# A nanobody against a bacterial DUF72 domain-containing protein

A tryptophan on one of the target's helices is the most distinctive residue of this site on a bacterial DUF72 domain-containing protein. The site also takes in phenylalanines, a strand whose backbone can form hydrogen bonds, and a helix near the C-terminus with both nonpolar and charged side chains.

Target sequence: MQRRELEYLSRQMNSAEINGSFYSLQRPERYRAWVEQTPDGFVFAVKGGRYITHMKQLRDVEVPLANFFASGVLALGEKLGPILWQLPPRLVFDAERLRAFFDLLPRTTQAAAELAKKHDDKLKGEPHTDSGPERPLRYALEVRHPSFRSPEFFDLLRGNGIASVVADSAGTWITLEEVTADFVYVRLHGDEELYASGYSEQALQRWAEKIRKWQDGKRDAYVYFDNDIKVKAPGDAIRLAEILS

The binder is a 125-residue nanobody that meets the target mainly through its third complementarity-determining region, CDR3.

Starting sequence: QVQLVESGGGVVQPGRSLRLSCAASGSSYSLQVMGWYRQAPGKQRELVASIRVGSGSTNYADSVKGRFTISRDNSKNTMYLQMNSLKPEDTAVYYCYALYLPELPDVSPAVLRYWGQGTQVTVSS

A model of the two together, with the target as the first chain:
Amino acid sequence: MQRRELEYLSRQMNSAEINGSFYSLQRPERYRAWVEQTPDGFVFAVKGGRYITHMKQLRDVEVPLANFFASGVLALGEKLGPILWQLPPRLVFDAERLRAFFDLLPRTTQAAAELAKKHDDKLKGEPHTDSGPERPLRYALEVRHPSFRSPEFFDLLRGNGIASVVADSAGTWITLEEVTADFVYVRLHGDEELYASGYSEQALQRWAEKIRKWQDGKRDAYVYFDNDIKVKAPGDAIRLAEILS
Amino acid sequence: QVQLVESGGGVVQPGRSLRLSCAASGSSYSLQVMGWYRQAPGKQRELVASIRVGSGSTNYADSVKGRFTISRDNSKNTMYLQMNSLKPEDTAVYYCYALYLPELPDVSPAVLRYWGQGTQVTVSS
Repeated sequence: MQRRELEYLSRQMNSAEINGSFYSLQRPERYRAWVEQTPDGFVFAVKGGRYITHMKQLRDVEVPLANFFASGVLALGEKLGPILWQLPPRLVFDAERLRAFFDLLPRTTQAAAELAKKHDDKLKGEPHTDSGPERPLRYALEVRHPSFRSPEFFDLLRGNGIASVVADSAGTWITLEEVTADFVYVRLHGDEELYASGYSEQALQRWAEKIRKWQDGKRDAYVYFDNDIKVKAPGDAIRLAEILS
Repeated sequence: QVQLVESGGGVVQPGRSLRLSCAASGSSYSLQVMGWYRQAPGKQRELVASIRVGSGSTNYADSVKGRFTISRDNSKNTMYLQMNSLKPEDTAVYYCYALYLPELPDVSPAVLRYWGQGTQVTVSS
């Protein structure tokens, strides 16, 4: 009882972001293995495939989306968290393109399972099209082009309940810090050197303060480190978790 | 899965000592940090002491430095908090705390946080 009370009061999630899904369609047995390797209550964010975001640039992606969901995302069951779509740095803000993409996104696991049935033969292994009990799906969008620093973009995200990702890229790309959904999604790619540098104690304290402010006592926070070329991300994640406790 | 079991709490007079212990069990996850937090009625939870499993480095709240010592048994996942020169303001529920890293391929670093059920420490004359 006290363990659940302390976790509730902190509002931080035991969570990881699945990144292998960005590079290739995974298989249902891989998602099931992740479920088996984690405790009850664990949550996986899933990075959407680069074919959808980088190759197709969000155009004509209904079948690619069907393949993505059929590849095993729904096998995560209760542990399925937000799905991340990260856009390439050169893709400019285009409201019509984004609306069309958002209209394709299933908003429940049942809708995702129906979409998954439209998969084609690019899947390796047996598809997974079972919705399980109906649950809402959450989406987060990470953008890297300066044109997205726009009230219209944030209004579009809010109207769709999609989180604007707060990304720290060591100054390489724009940083957006707008709350647009009922949860917060943060990606920390490096304090001083993209994908490589660790975060100082002072930097982690500042990030913790921002995260608490964005949570505002009511929002879940999904925070992921991707600064691991010099093997800094696990230590930074441990330290931030300590601070936010 | 992971269980943290505290023991050693009780009622003592000011100036006396108590030793808390916390046994961690039930996981193949990589244990990274163990520590003690405390919460007095009507107050926010505060860190008391922590120890990093790999390096053995320790951290203490200013209010307990020189009086409390955190240690770990290398052969067991058991952590101890030796509390000397206890004061009435040390009265609180003390919680064992642990941070783990799961060994998951192709994911961002995850942190698993676990708390014990708490053990009461009461210091009164």

Residues are numbered sequentially along each chain, not by an antibody scheme. Binding has not been measured, and all structures and outcomes here are computed predictions. Each round makes a change to the best nanobody so far, called the reference, and is judged against it.

Round 1. Changing aspartate 106 to glutamate, in CDR3, leaves predicted binding about the same. Both acids form a salt bridge with target Arg30 and a backbone hydrogen bond with target Asn19, and Glu106 also pairs with the backbone of target Gly20. The longer side chain fits without evident advantage, so the starting design remains the reference.

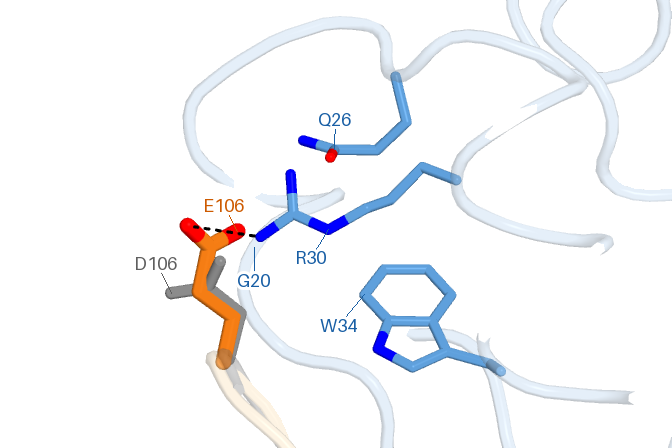
Aspartate 106 (gray) to glutamate (orange), with target Gly20, Gln26, Arg30 and Trp34 in blue. Dashes in these pictures mark polar contacts in a single prediction; only those that persist from model to model count as bonds in the text.

Round 2. With aspartate 106 changed to glycine, predicted binding is essentially unchanged. The salt bridge to target Arg30 disappears, while the backbone bonds to target Asn19 and Gly20. This suggests that the position contributes mostly through its main chain, as exposed salt bridges often gain little over hydration of the separate charges. Asp106 stays.

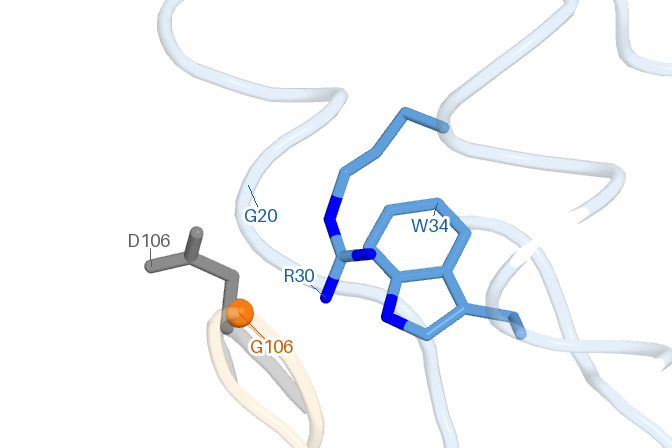
Aspartate 106 to glycine, beside target Gly20, Arg30 and Trp34.

Round 3. Leucine 104 to methionine, in CDR3, performs on a par with the reference in silico. Like leucine, methionine rests against target Gln37, Thr38 and Phe44. Nearby, binder Asp106 gains contact with target Gly20, while other contacts lapse, including the hydrogen bond from the backbone of binder Pro105 to target Trp34. Either nonpolar side chain appears to serve, and Leu104 is retained.

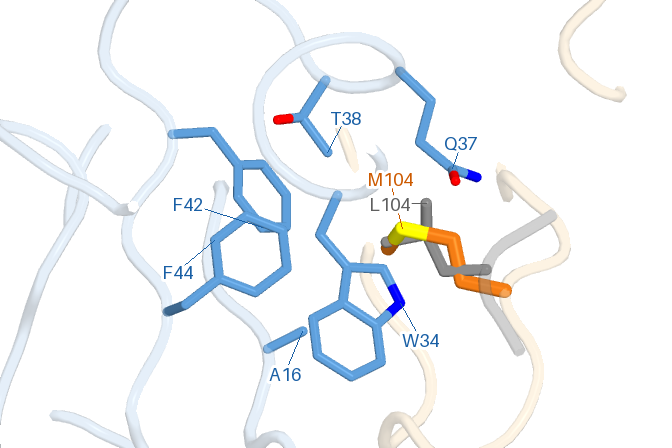
Leucine 104 to methionine, among target Trp34, Gln37, Thr38, Phe42 and Phe44.

Round 4. Changing valine 107 to threonine, in CDR3, improves predicted binding. Valine lies against target Ala16, Ile18 and Trp34, whereas threonine keeps only Ile18 and Trp34. Threonine has nearly the same branched shape, with a hydroxyl in place of a methyl group. No new hydrogen bond appears, so the contacts do not explain the gain. The Thr107 design becomes the reference.

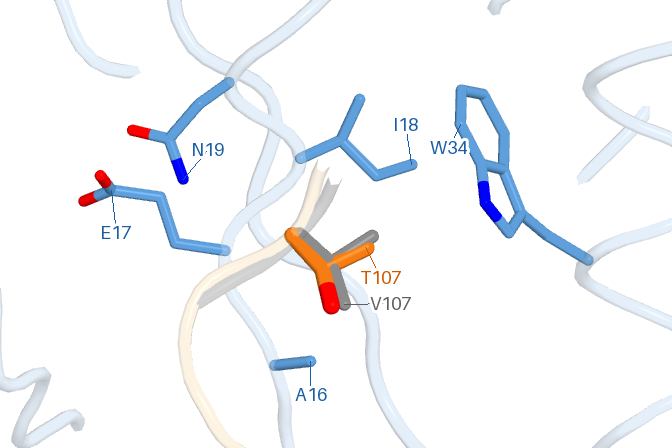
Valine 107 to threonine, with target Ala16, Glu17, Ile18, Asn19 and Trp34.

Round 5. When proline 109 is changed to leucine, the modelled interaction gets weaker. This CDR3 proline sits against target Ala233 and Pro234 in the C-terminal helix. Leucine keeps those partners and reaches target Ala237, while binder Tyr114 and Trp115 pick up target Pro39 and Leu9, respectively. Proline's ring may hold the loop in a useful shape, a benefit that added contact cannot replace. Pro109 stays.

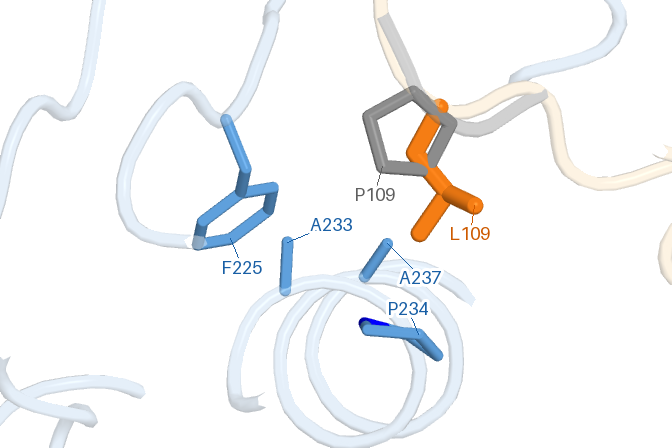
Proline 109 to leucine, facing target Phe225, Ala233, Pro234 and Ala237.

Round 6. Leucine 99 to isoleucine, early in CDR3, makes no clear difference to predicted binding. Both isomers lean on target Ile238 and Glu242, so the position of the branch seems unimportant here. Elsewhere, binder Arg113 trades its hydrogen bonds to target Ala241 and Ser245 for packing against Ala241, and binder Tyr29 meets target Pro39. The reference keeps Leu99.

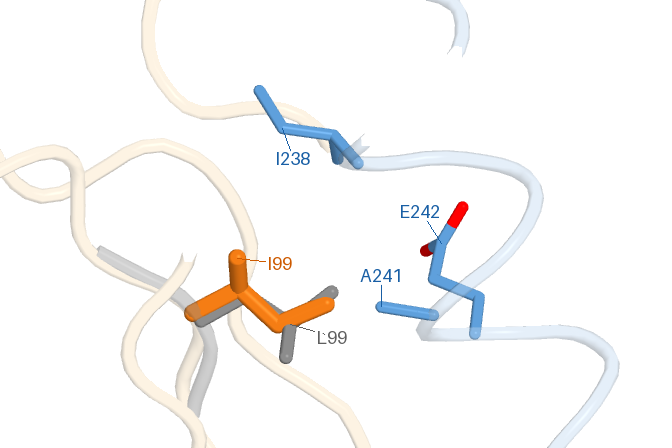
Leucine 99 to isoleucine, next to target Ile238, Ala241 and Glu242.

Round 7. With leucine 104 changed to serine, predicted binding is greatly reduced. In the reference, leucine nestles against target Thr38 and Phe42, but with serine the nanobody can no longer be placed reliably on the target. Since methionine is tolerated, the likely requirement is a sizeable nonpolar side chain to cover this patch, which a small polar one cannot do. The change is discarded.

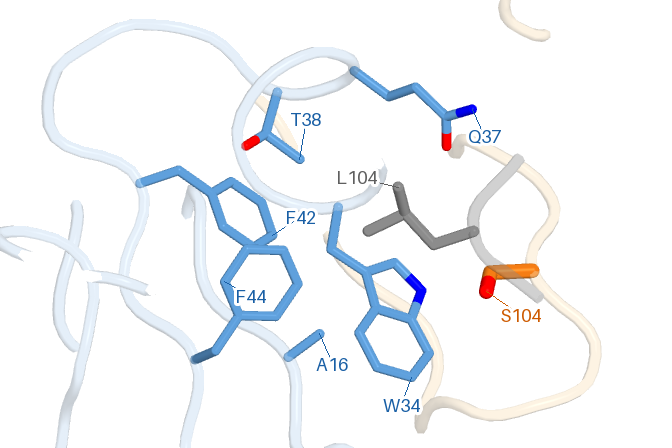
Leucine 104 to serine, among target Trp34, Gln37, Thr38, Phe42 and Phe44.

Round 8. Aspartate 106 to glycine, now tried alongside Thr107, again leaves predicted binding about level. The backbone bonds to target Asn19 and Gly20 survive the loss of the salt bridge, and target Arg30 finds the backbone of binder Pro105 instead. Binder Arg113 loses its bond to target Ala241. The result supports a main-chain role for position 106, which remains aspartate.

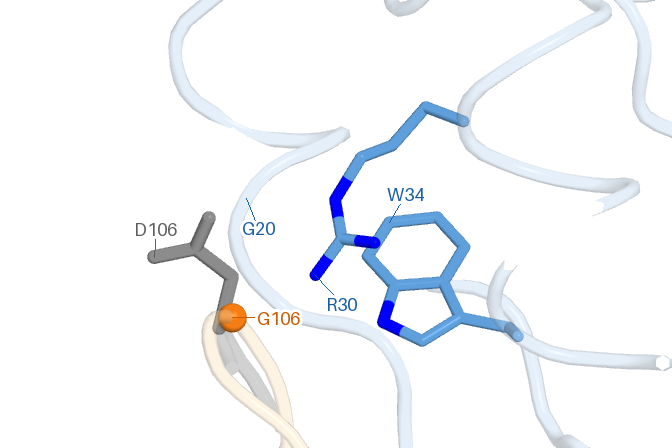
Aspartate 106 to glycine, with target Gly20, Arg30 and Trp34.

Round 9. Changing threonine 107 to phenylalanine makes the modelled interaction far weaker. Threonine fits against target Ile18 and Trp34, whereas the variant has no dependable bound structure from which to read contacts. Valine and threonine are both accommodated, so the aromatic ring is probably too large for the space. Thr107 is kept.

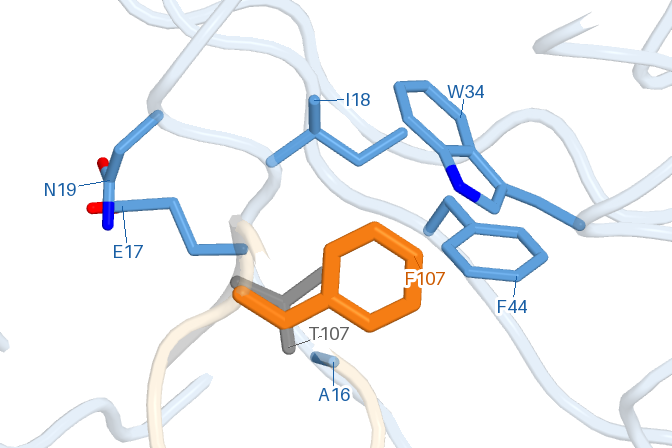
Threonine 107 to phenylalanine, near target Ala16, Ile18, Trp34 and Phe44.

Round 10. Serine 108 to glutamine, in CDR3, underperforms in silico. Serine touches target Tyr224 and bonds to the backbone of target Glu17 through both its main chain and its hydroxyl. Glutamine keeps the main-chain bond and adds hydrogen bonds to target Asn19 and Asp226, but the hydroxyl's bond is gone and binder Thr107 loses contact with target Trp34. The longer side chain may unseat the loop in reaching its new partners. Ser108 stays.

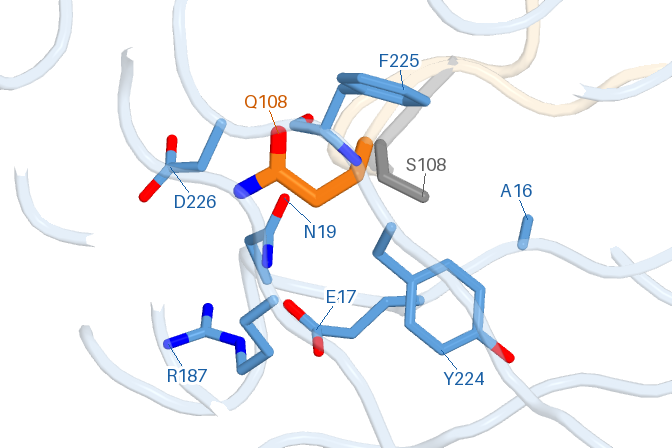
Serine 108 to glutamine, with target Glu17, Asn19, Tyr224 and Asp226.

Round 11. When arginine 113, late in CDR3, is changed to aspartate, predicted binding is stronger. Arginine bonds to target Ser245 and to the backbone of target Gln12 and Ala241. Aspartate gives these up, lies against target Met13, and adds a side-chain hydrogen bond to target Asn14 beside the existing backbone one. Binder Val111 also gains contact with that methionine and pairs its backbone with that of the asparagine. The shorter residue plausibly lets the two loops settle closer, though size and charge are not tested separately. Asp113 joins the reference.

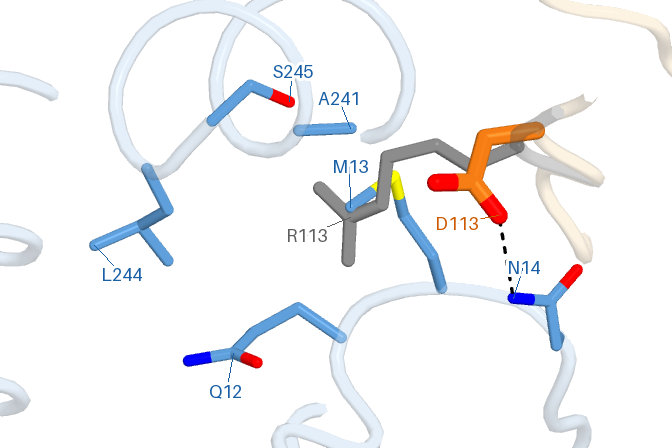
Arginine 113 to aspartate, with target Gln12, Met13, Asn14, Ala241 and Ser245.

Round 12. Valine 33 to threonine, in CDR1, leaves the modelled interaction much as it is. Packing against target Glu242 becomes a hydrogen bond to it, while binder Ser108 loses a backbone bond to target Asn19. The new bond may only repay the cost of taking water away from the polar groups. Val33 is retained.

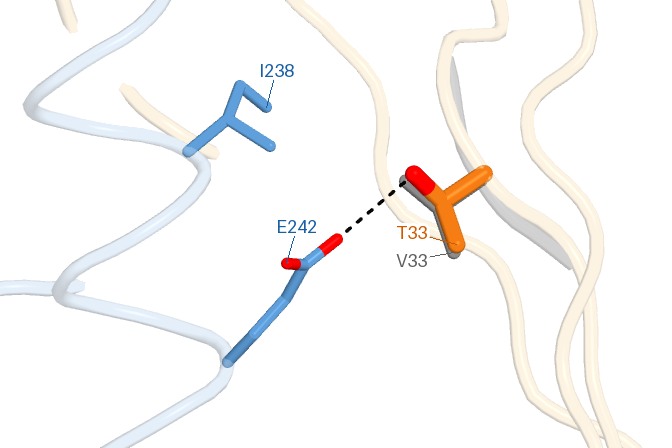
Valine 33 to threonine, beside target Ile238 and Glu242.

Round 13. Proline 102 to leucine, in CDR3, outperforms the reference in silico. Proline has no persistent contact with the target, and leucine only grazes target Gln37, Thr38 and Phe42. Its neighbours rearrange, however: binder Leu101 moves from target Ile238 to Pro234, binder Leu104 exchanges target Thr38 for Trp34, and binder Asp106 settles against target Gly20. Binder Tyr29 loses its bond to target Gln37. Releasing the proline's constraint may let the loop seat itself better. Leu102 is carried forward.

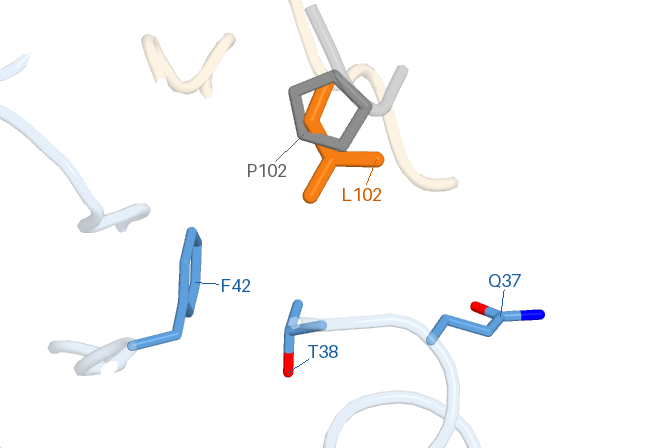
Proline 102 to leucine, near target Gln37, Thr38 and Phe42.

Round 14. Changing serine 28 to lysine, in CDR1, has no appreciable effect on predicted binding. Serine makes no lasting contact, and lysine merely brushes target Glu36. Opposite charges at the rim of an interface probably stay too well hydrated to contribute much. Ser28 stays.

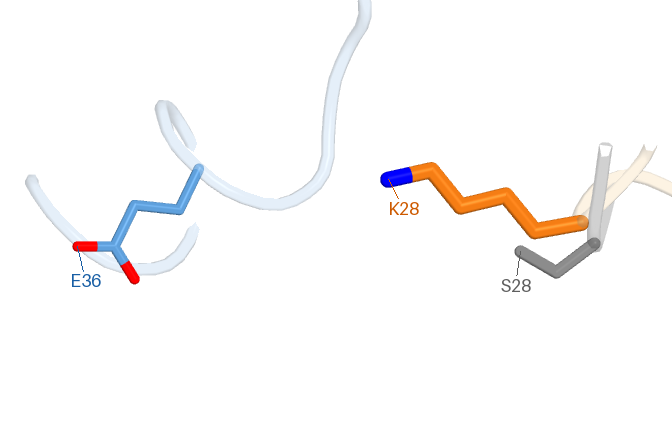
Serine 28 to lysine, with target Glu36.

Round 15. With leucine 112 changed to glutamate, in CDR3, predicted binding is much weaker. Leucine covers target Pro39 and Phe42. Glutamate occupies the same place and also touches target Asn14, but binder Asp113 loses its backbone bond to that asparagine. Pressing a charge against a nonpolar surface is the likely cost, and renewed contacts from binder Tyr29 to target Gln37 and Pro39 do not offset it. Leu112 is kept.

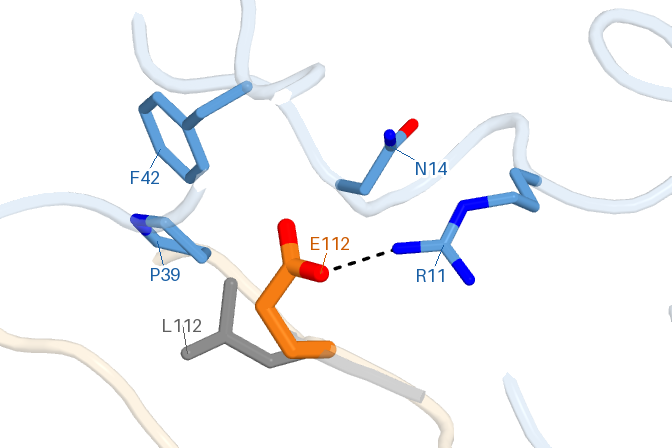
Leucine 112 to glutamate, with target Arg11, Asn14, Pro39 and Phe42.

The best design overall is the one from round 13, which combines valine 107 to threonine, arginine 113 to aspartate and proline 102 to leucine. Its predicted binding is much stronger than that of the starting design, and its interface is modelled with confidence. In this complex, binder Asp113 also forms a salt bridge with target Arg3.

Final sequence: QVQLVESGGGVVQPGRSLRLSCAASGSSYSLQVMGWYRQAPGKQRELVASIRVGSGSTNYADSVKGRFTISRDNSKNTMYLQMNSLKPEDTAVYYCYALYLLELPDTSPAVLDYWGQGTQVTVSS

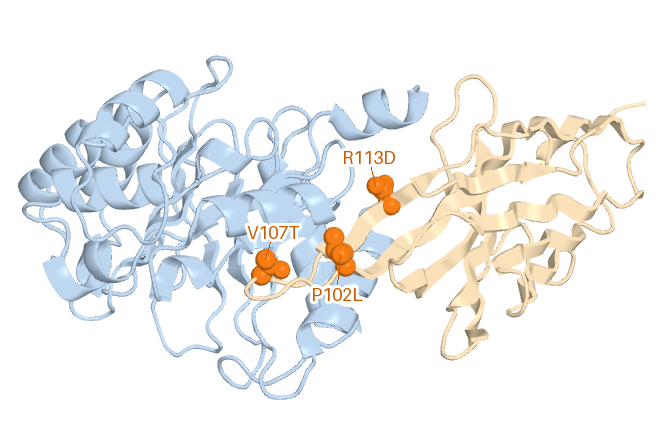
The final complex, with the target in pale blue, the binder in pale orange and the side chains that differ from the start as orange spheres.

The predictions favor a binder whose CDR3 pairs its backbone with target Asn14, Glu17, Asn19 and Gly20 while covering the nonpolar surface around target Trp34 and Phe42. On the binder, that means leucine or methionine at 104, leucine at 112, and a compact residue at 107, where threonine is the best of those tried. They also favor serine at 108 and aspartate at 113, both short hydrogen-bonding side chains. Proline is preferred to leucine at 109, while the reverse holds at 102.

Binder positions 28, 33, 99 and 106 tolerate the changes tried without predicted gain. The changes most to be avoided are a small polar residue at 104, a bulky ring at 107 and a negative charge at 112. Longer side chains at 108 and 109 reach more of the target yet weaken the modelled interaction, which suggests that the fit of the loop matters more here than added contact.